Substitutions in a minibinder against a C2 domain-containing protein

The target was a C2 domain-containing protein from Pentapetalae, possibly a single domain of it.

Target sequence: MENQLGLLRIRIVRGINLAIRDLRSSDPYVVVRMGKQKLKTRVVKKSVNPEWNEDLTLCVAEPILPIKLQVYDKDTFSRDDKMGDAELDIVPFIDAVRMTRFKNIPNGVIISRIIPSRKNCYSEESCIVYENGKVVQNAFVRLRNVECGEIELRLQWLDIPGSKNL

Starting binder sequence: NDEERQRTVDALVAELETAAEGFTPEEREEMIDLFLEFVRHAGDDTESIASFTEAMMAIMERARQERLRREQQ

This is the structural model for those sequences.
């Protein structure tokens, strides 16, 4: 029995100082996975600081699975090179959503703060905030398995119109 | 092939539209737009599309039942 919790929007905002895999530049795109769900951004050509600003929507169910990111360099004639990866534990985010269903949280309140550690990919403190009736989290994540690069992203919980999920 | 994939997507949209009959036209349009956004980013991954559709319909059915419950009070 699969217990569906709701919809999660991940906005892939941009890459920051991505690793060079081509002699002159890279053509990066991001693959986002959660369980069997696999979504891709468009390719941004010739940039190590690409700006995608692209919304990808995922279904979240129990058991709660992490979001896995993989950055690739698009290659026309060969296999795409990996430009690093990251993993996001969304349990704190889901817990924040649950809190808003149980108690009245004032607008603009920081519900939770996540500190960078060896067990996560955050490069800066990331806050989960109740903003304009929505739970959101802005984050910078450091890519692994690569010499440099970060991804800026934003999580937002989506309610199906006319209903509060979770 | 692309034609077969598109027919599959069209059928799923029809299923979602049927599941959304208890919602306003604006709510229905938002739900369909979310599905099409997912399909655009999923590409040829039909397993991912099918999984998302099943989950979305379950969430929509829960919302419909919740609305019916409130209307009976």
């Amino acid at each position: 029995m699969e217990n569906q919790l709701g919809l999660l929007r991940i906005r892939i905002v941009r890459g920051i100082n991505l690793a060079i895999r081509d002699l002159r530049s890279s053509d990066p795109y991001v693959v986002v996975r959660m369980g069997k769900q696999k979504l891709k951004t468009r390719v941004v050509k010739k940039s190590v600081n690409p700006e995608w600003n692209e919304d990808l929507t995922l279904c979240v169910a129990e058991p709660i699975l992490p979001i896995k990111l993989q950055v690739y360099d698009k290659d026309t004639f060969s296999r795409d090179d990996k430009m690093g990866d990251a993993e996001l534990d969304i349990v704190p985010f889901i817990d924040a959503v649950r809190m808003t269903r149980f108690k009245n949280i004032p607008n603009g309140v920081i519900i939770s703060r996540i500190i960078p550690s060896r067990k996560n990919c955050y490069s800066e403190e990331s806050c989960i905030v109740y903003e304009n009736g929505k739970v959101v989290q802005n984050a910078f994540v450091r890519l692994r398995n690569v010499e440099c690069g970060e991804i800026e992203l934003r999580l937002q919980w989506l309610d199906i119109p006319g209903s509060k999920n979770l | 092939n692309d034609e077969e994939r598109q027919r599959t997507v069209d059928a799923l949209v029809a299923e979602l539209e049927t599941a959304a009959e208890g919602f306003t036209p604006e709510e229905r349009e938002e739900m369909i737009d979310l599905f099409l956004e997912f399909v655009r980013h999923a590409g040829d991954d039909t397993e991912s599309i099918a999984s998302f559709t099943e989950a979305m319909m379950a969430i929509m059915e829960r919302a419909r039942q919740e609305r019916l419950r409130r209307e009976q009070q």

Every structure and binding outcome described here was computed, and none was measured.

1. The first mutant combined H41F and A42V in binder helix 2. His41 had rested against target Leu39, Glu54 and Leu56, hydrogen-bonding to Glu54 and, backbone to backbone, to Lys40. Ala42 had grazed target Lys38 and Leu39. The mutant was predicted to bind far worse than the starting design, which remained the baseline. Phe41 kept the packing and the backbone bond, and Val42 met target Leu39, but the bond to Glu54 disappeared, as did one from binder Ser48 to target Lys38. A phenyl ring cannot replace histidine's polar contact, although extra bulk at position 42 may also have mattered.

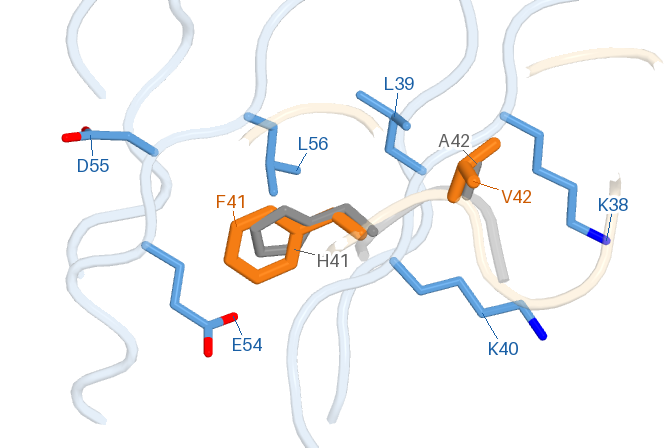
H41F and A42V beside target Lys38, Leu39, Lys40, Glu54 and Leu56, with old side chains gray, new ones orange and target residues blue. In every panel, a dashed line is a polar contact in that particular model; a bond that most other predictions lack is treated as absent in the text.

2. E27F replaced a helix 2 glutamate that touched target Pro161, and A55K replaced a helix 3 alanine lying against target Gln4 and Cys59. Predicted binding was far worse. The binder could not be placed reliably, leaving no new contacts to read. A long, charged lysine may not have fitted the alanine's space, but neither substitution was tested alone.

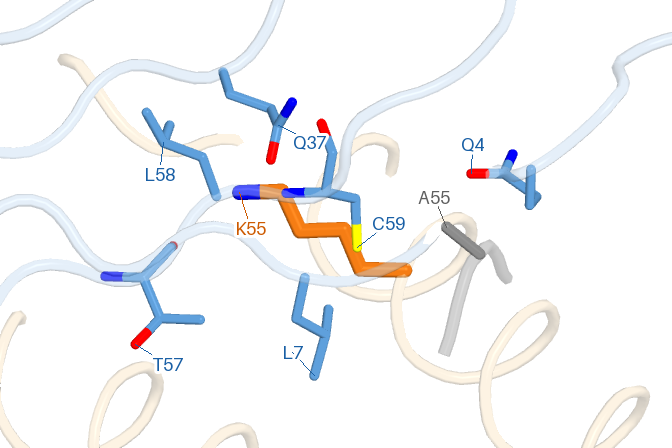
A55K, superimposed on the baseline pose, near target Gln4, Leu7 and Cys59.

3. E37D shortened a helix 2 side chain that hydrogen-bonded to target Thr57, while R62Q replaced a helix 3 arginine bonded to the backbone of target Gln4 and Leu5. The pair was predicted to bind about as well as the baseline and was not kept. Asp37 only brushed target Asp55 and Thr57, Gln62 retained the bond to Gln4, and binder Glu66 lost its bond to target Ser163. The lost polar contacts apparently contributed little.

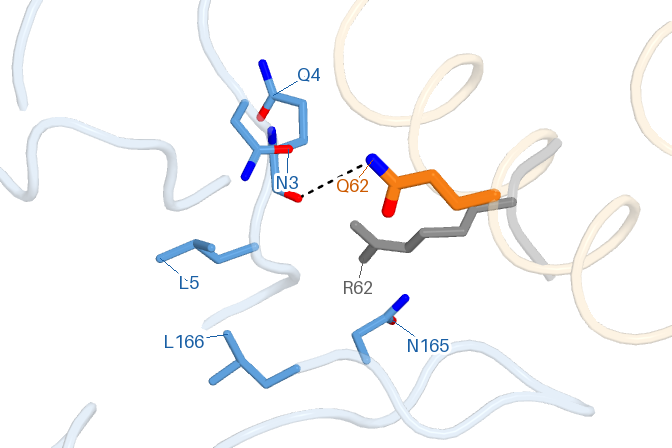
R62Q with target Asn3, Gln4 and Leu5.

4. I59F altered a helix 3 residue nestled among target Gln4, Gly6, Leu7 and Ile160. This mutant was predicted to bind far worse. No dependable arrangement of the complex emerged. The rigid aromatic ring was probably too large for the hollow that had accommodated isoleucine.

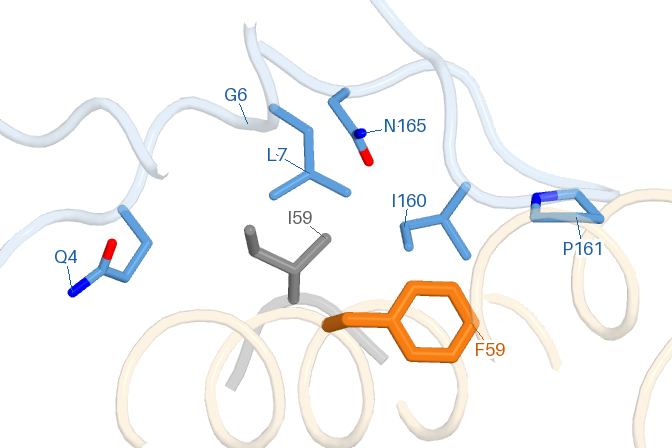
I59F, overlaid on the baseline pose, among target Gln4, Gly6, Leu7 and Ile160.

5. F38W enlarged the helix 2 ring that leaned on target Leu39. Much worse binding was predicted, and the binder's position on the target became uncertain. Since tryptophan is also aromatic, the likely difficulty was its size.

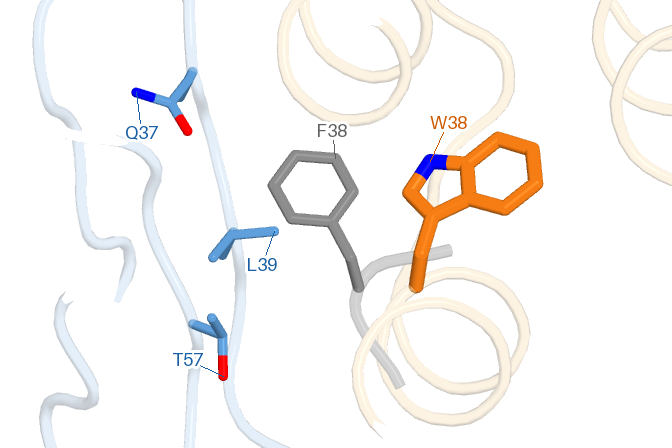
F38W, placed in the baseline pose, beside target Gln37, Leu39 and Thr57.

6. In helix 3, S48N replaced a serine that hydrogen-bonded to the backbone of target Lys38. Predicted binding was essentially unchanged, and serine stayed. Asn48 made the same bond, suggesting that either small polar side chain could serve. Elsewhere, binder Glu37 gained a salt bridge to target Arg9, while binder His41 lost its packing against target Glu54.

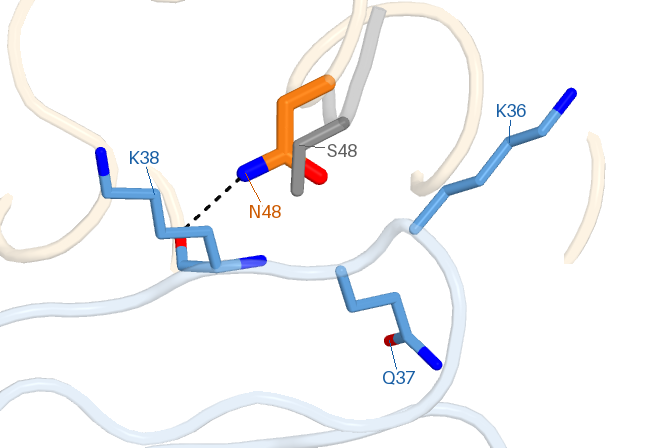
S48N next to target Lys36, Gln37 and Lys38.

7. F38V removed the ring lying on target Leu39, and R67E reversed the charge of a helix 3 residue that skimmed target Pro161 and Gly162. The mutant was predicted to bind much like the baseline and was set aside. Val38 made only faint contact with target Leu39 and Thr57, and Glu67 had no lasting partner. Neither original side chain seemed essential, though new contacts, including binder Phe23 on target Pro161, may have offset a loss.

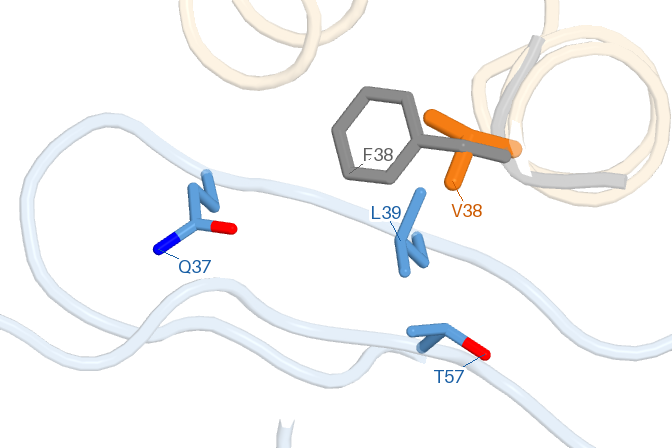
F38V facing target Gln37, Leu39 and Thr57.

8. I59L exchanged the isoleucine among target Gln4, Gly6, Leu7 and Ile160 for its isomer. The mutant was predicted to bind better and became the baseline. Leu59 touched the same residues, and binder Glu37 gained a salt bridge to target Arg9. That bridge had also appeared in mutants 1 and 6 without an improvement, so the contacts alone did not explain the gain. Leucine branches farther from the backbone and favors helices, and it may have fitted the hollow more comfortably without phenylalanine's bulk.

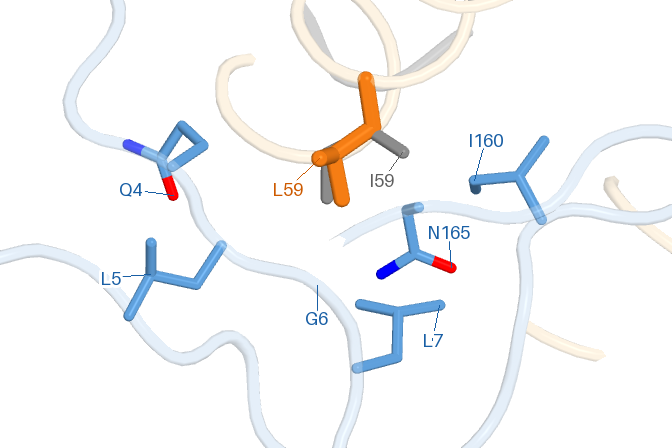
I59L surrounded by target Gln4, Gly6, Leu7 and Ile160.

9. E30W replaced a helix 2 glutamate lying on target Pro161, and M56F replaced a helix 3 methionine with no consistent target contact. Binding was predicted to be better, and both substitutions joined I59L in the baseline. Trp30 covered target Leu7, Ile160 and Pro161, and Phe56 also reached Leu7 and Ile160. Binder Leu34 settled against target Leu7 and Thr57, while binder Phe52 drew away from Leu7. The rings probably buried this nonpolar patch more fully, although their separate contributions were not resolved.

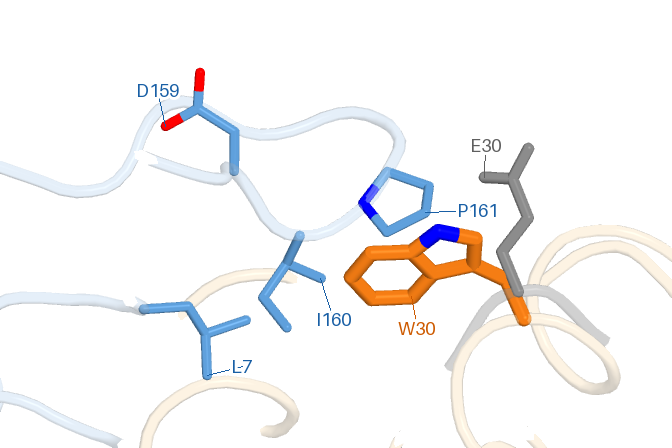
E30W alongside target Leu7, Ile160 and Pro161.

10. F38H changed the ring that now touched target Gln37 and Leu39, and A55G removed the methyl group against target Gln4 and Cys59. With predicted binding about level, neither was adopted. His38 stayed on Leu39 and hydrogen-bonded to the backbone of target Thr57, whereas Gly55 scarcely reached its neighbors. Binder Trp30 and Leu34 lost contact with target Leu7 as binder Phe52 regained it, so gains and losses may have balanced.

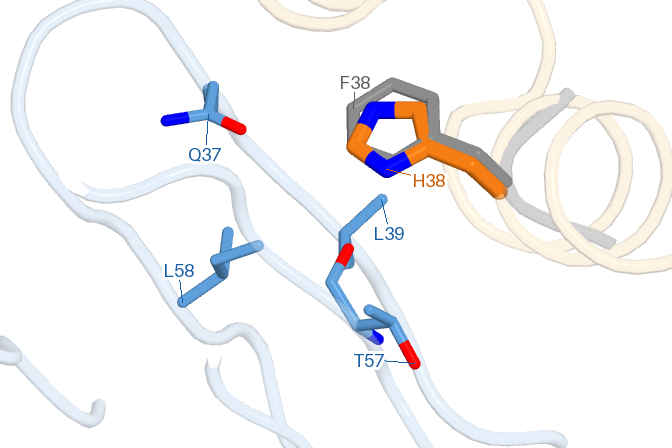
F38H near target Gln37, Leu39, Thr57 and Leu58.

11. F52R put a charge in place of the helix 3 ring resting on target Leu58 and Cys59. The mutant was predicted to bind far worse. Arg52 hydrogen-bonded to target Gln37 and the backbone of Thr57, but the ring's packing was gone, and binder Trp30 came away from target Leu7 and Ile160. The new bonds probably could not repay the cost of losing nonpolar contact and partly burying a charge.

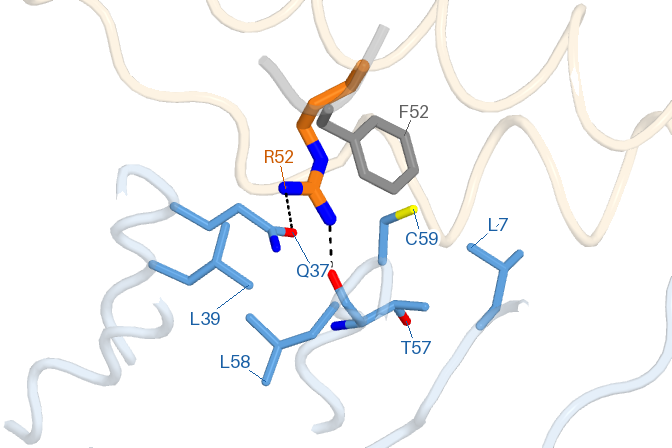
F52R among target Gln37, Thr57, Leu58 and Cys59.

12. R67K conserved the positive charge of the residue that lightly touched target Pro161 and Gly162. It made no appreciable difference to predicted binding and was not retained. Lys67 found no stable partner, and the other contacts held. Together with mutant 7, this suggested that position 67 lay outside the working interface.

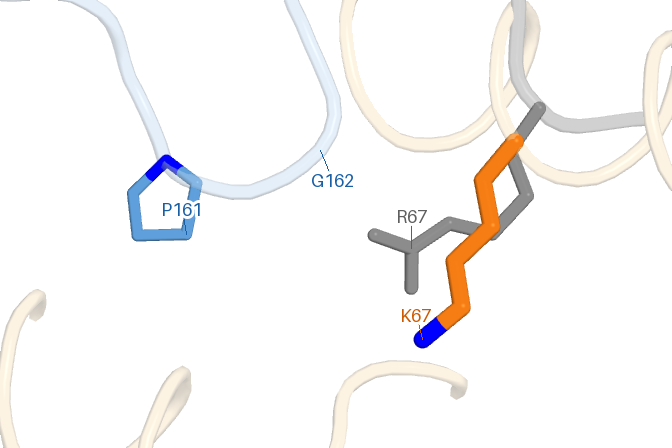
R67K by target Pro161 and Gly162.

13. A55G, this time alone, trimmed the alanine against target Gln4 and Cys59. The mutant was predicted to bind about equally well, so the baseline stood. Gly55 hardly touched either residue, binder Ser51 gained contact with target Lys36, and binder Trp30 and Leu34 again left target Leu7. The methyl group appeared dispensable. Binder His41 also lost its hydrogen bond to target Glu54, making that bond alone an unlikely explanation for mutant 1.

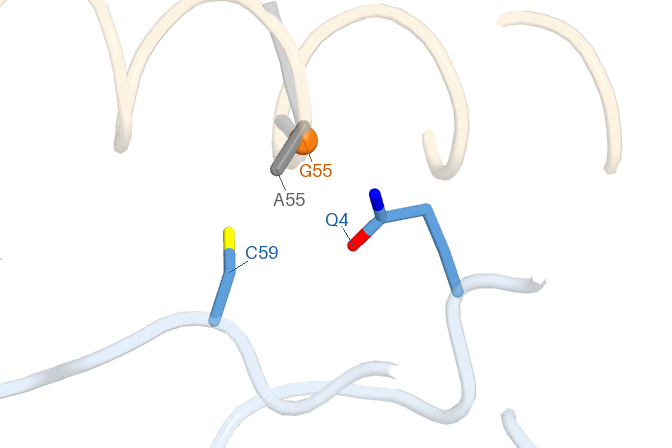
A55G opposite target Gln4 and Cys59.

14. F56Q and M60Q introduced amides into helix 3, where Phe56 had covered target Leu7 and Ile160 and Met60 had just reached Ile160. Worse binding was predicted. Gln56 made no persistent contact, Gln60 remained marginal, and binder Asp45 lost its salt bridge to target Lys38. Removing the ring from the nonpolar patch was the likelier cause, though an effect of M60Q could not be excluded.

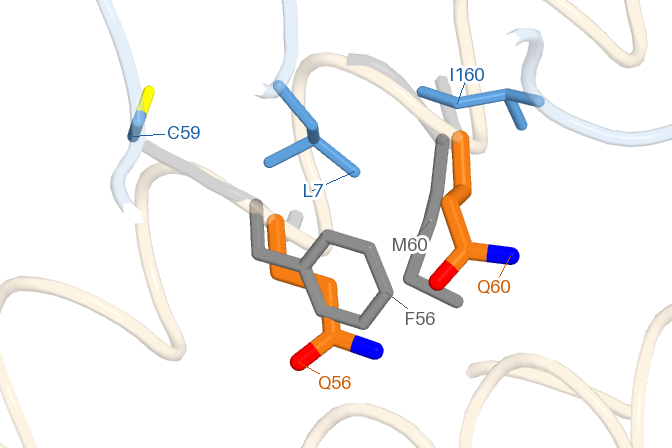
F56Q and M60Q with target Leu7, Cys59 and Ile160.

15. F38V was tested by itself, removing the ring against target Gln37 and Leu39. Predicted binding stayed about the same, and phenylalanine was kept. Val38 only grazed target Leu39 and Thr57, while neighboring binder Glu37 picked up contacts with target Asp55 and Thr57. With valine and histidine tolerated but tryptophan not, position 38 seemed to have a size limit and no strict need for a ring.

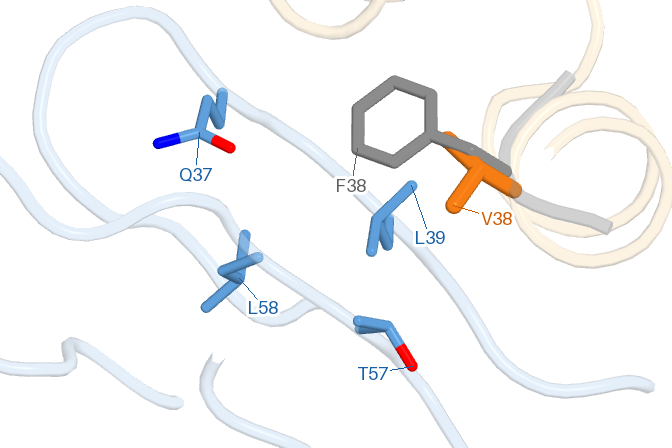
F38V adjacent to target Gln37, Leu39, Thr57 and Leu58.

16. E37N neutralized the glutamate paired with target Arg9, and A55G again removed the methyl group at target Gln4 and Cys59. The mutant was predicted to bind comparably and was not carried forward. Asn37 hydrogen-bonded to the backbone of target Asp55 instead, and Gly55 made little contact. Because A55G alone had been neutral, the salt bridge appeared replaceable.

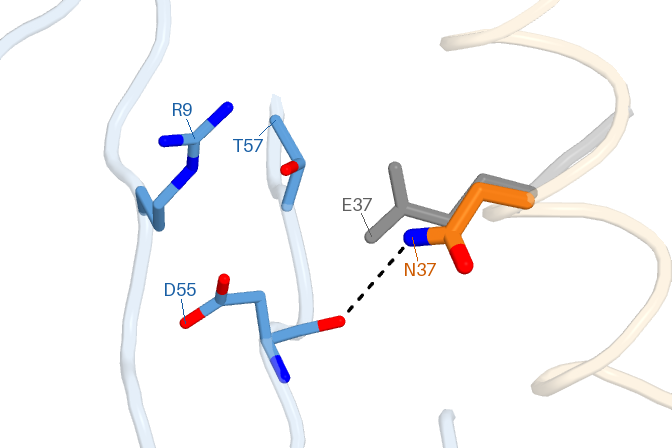
E37N near target Arg9, Asp55 and Thr57.

17. A42W enlarged the alanine at the edge of target Lys38 and Leu39, and R62M replaced the arginine bonded to the backbone of target Gln4. The prediction was for far worse binding. Trp42 made only glancing contact despite its size, and Met62 could not donate the hydrogen bond. Binder Gly43 and Asp44 gained polar contacts, but binder Glu27, Leu34 and Phe38 lost packing on target Pro161, Leu7 and Gln37, respectively. The tryptophan may have displaced helix 2, or the bond that glutamine had preserved in mutant 3 may have mattered.

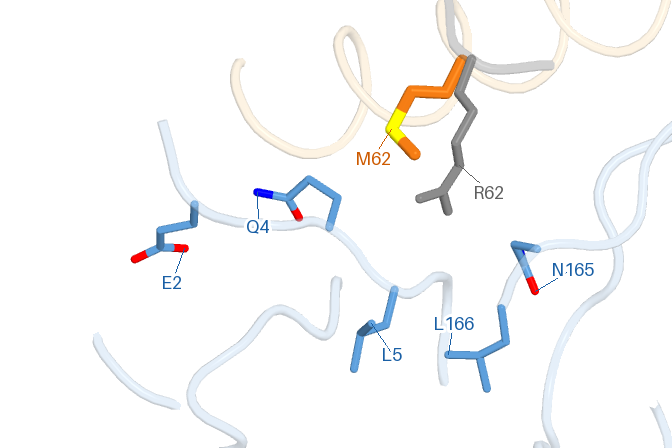
R62M beside target Glu2, Gln4 and Leu5.

18. E47L removed a helix 3 glutamate that lay against target Lys36 in a salt bridge, and F56D replaced the ring on target Leu7 and Ile160. This mutant was predicted to bind far worse, and no trustworthy pose was obtained. A carboxylate facing nonpolar side chains was plausibly more costly than the glutamine of mutant 14, but the missing salt bridge could have contributed too.

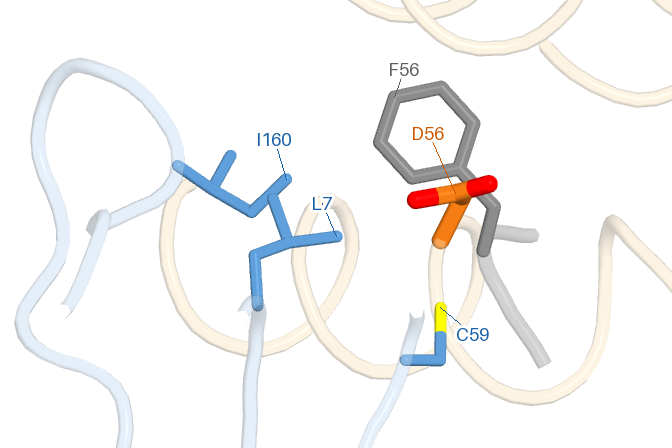
F56D, mapped onto the baseline pose, near target Leu7, Cys59 and Ile160.

The best design overall was mutant 9, carrying E30W, M56F and I59L. It was predicted to bind far better than the starting design, and its interface was modelled with confidence.

Final binder sequence: NDEERQRTVDALVAELETAAEGFTPEEREWMIDLFLEFVRHAGDDTESIASFTEAFMALMERARQERLRREQQ

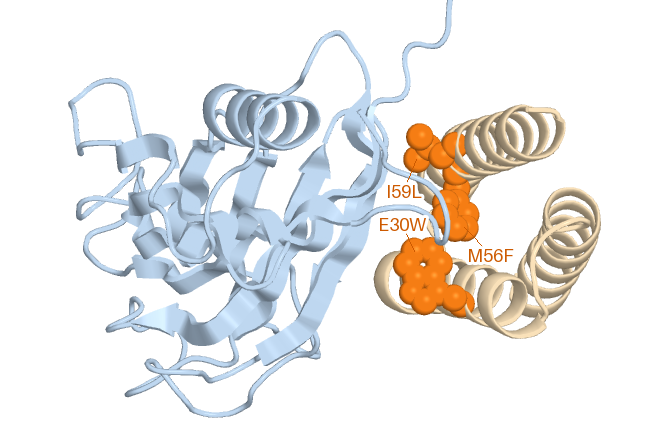
The whole final complex, with the target pale blue, the binder pale orange and the side chains introduced by E30W, M56F and I59L as orange spheres.

The predictions favored close nonpolar coverage of target Leu7, Ile160 and Pro161 by binder helices 2 and 3. Aromatic side chains at binder positions 30 and 56, introduced together, supplied this alongside Leu34, and position 59 did best with leucine. Binder Phe52 extended the nonpolar surface to target Leu58 and Cys59, and binder His41 sat against target Leu39 and Leu56. Around this core, the favored design kept the binder's acidic Asp45 and Glu47 opposite target Lys38 and Lys36, and hydrogen-bond donors at positions 48 and 62 facing the target backbone, though none of these was shown individually to be necessary. Binder positions 37 and 67 tolerated changes of charge, and positions 38 and 55 tolerated smaller side chains.

The predictions disfavored excess bulk, as with phenylalanine at binder position 59 or tryptophan at 38, and arginine in place of the ring at 52, even though it added hydrogen bonds. On the less certain evidence of paired substitutions, they also disfavored polar or charged residues at 56, larger residues at 42 and 55, and nonpolar replacements at 27, 41, 47 and 62.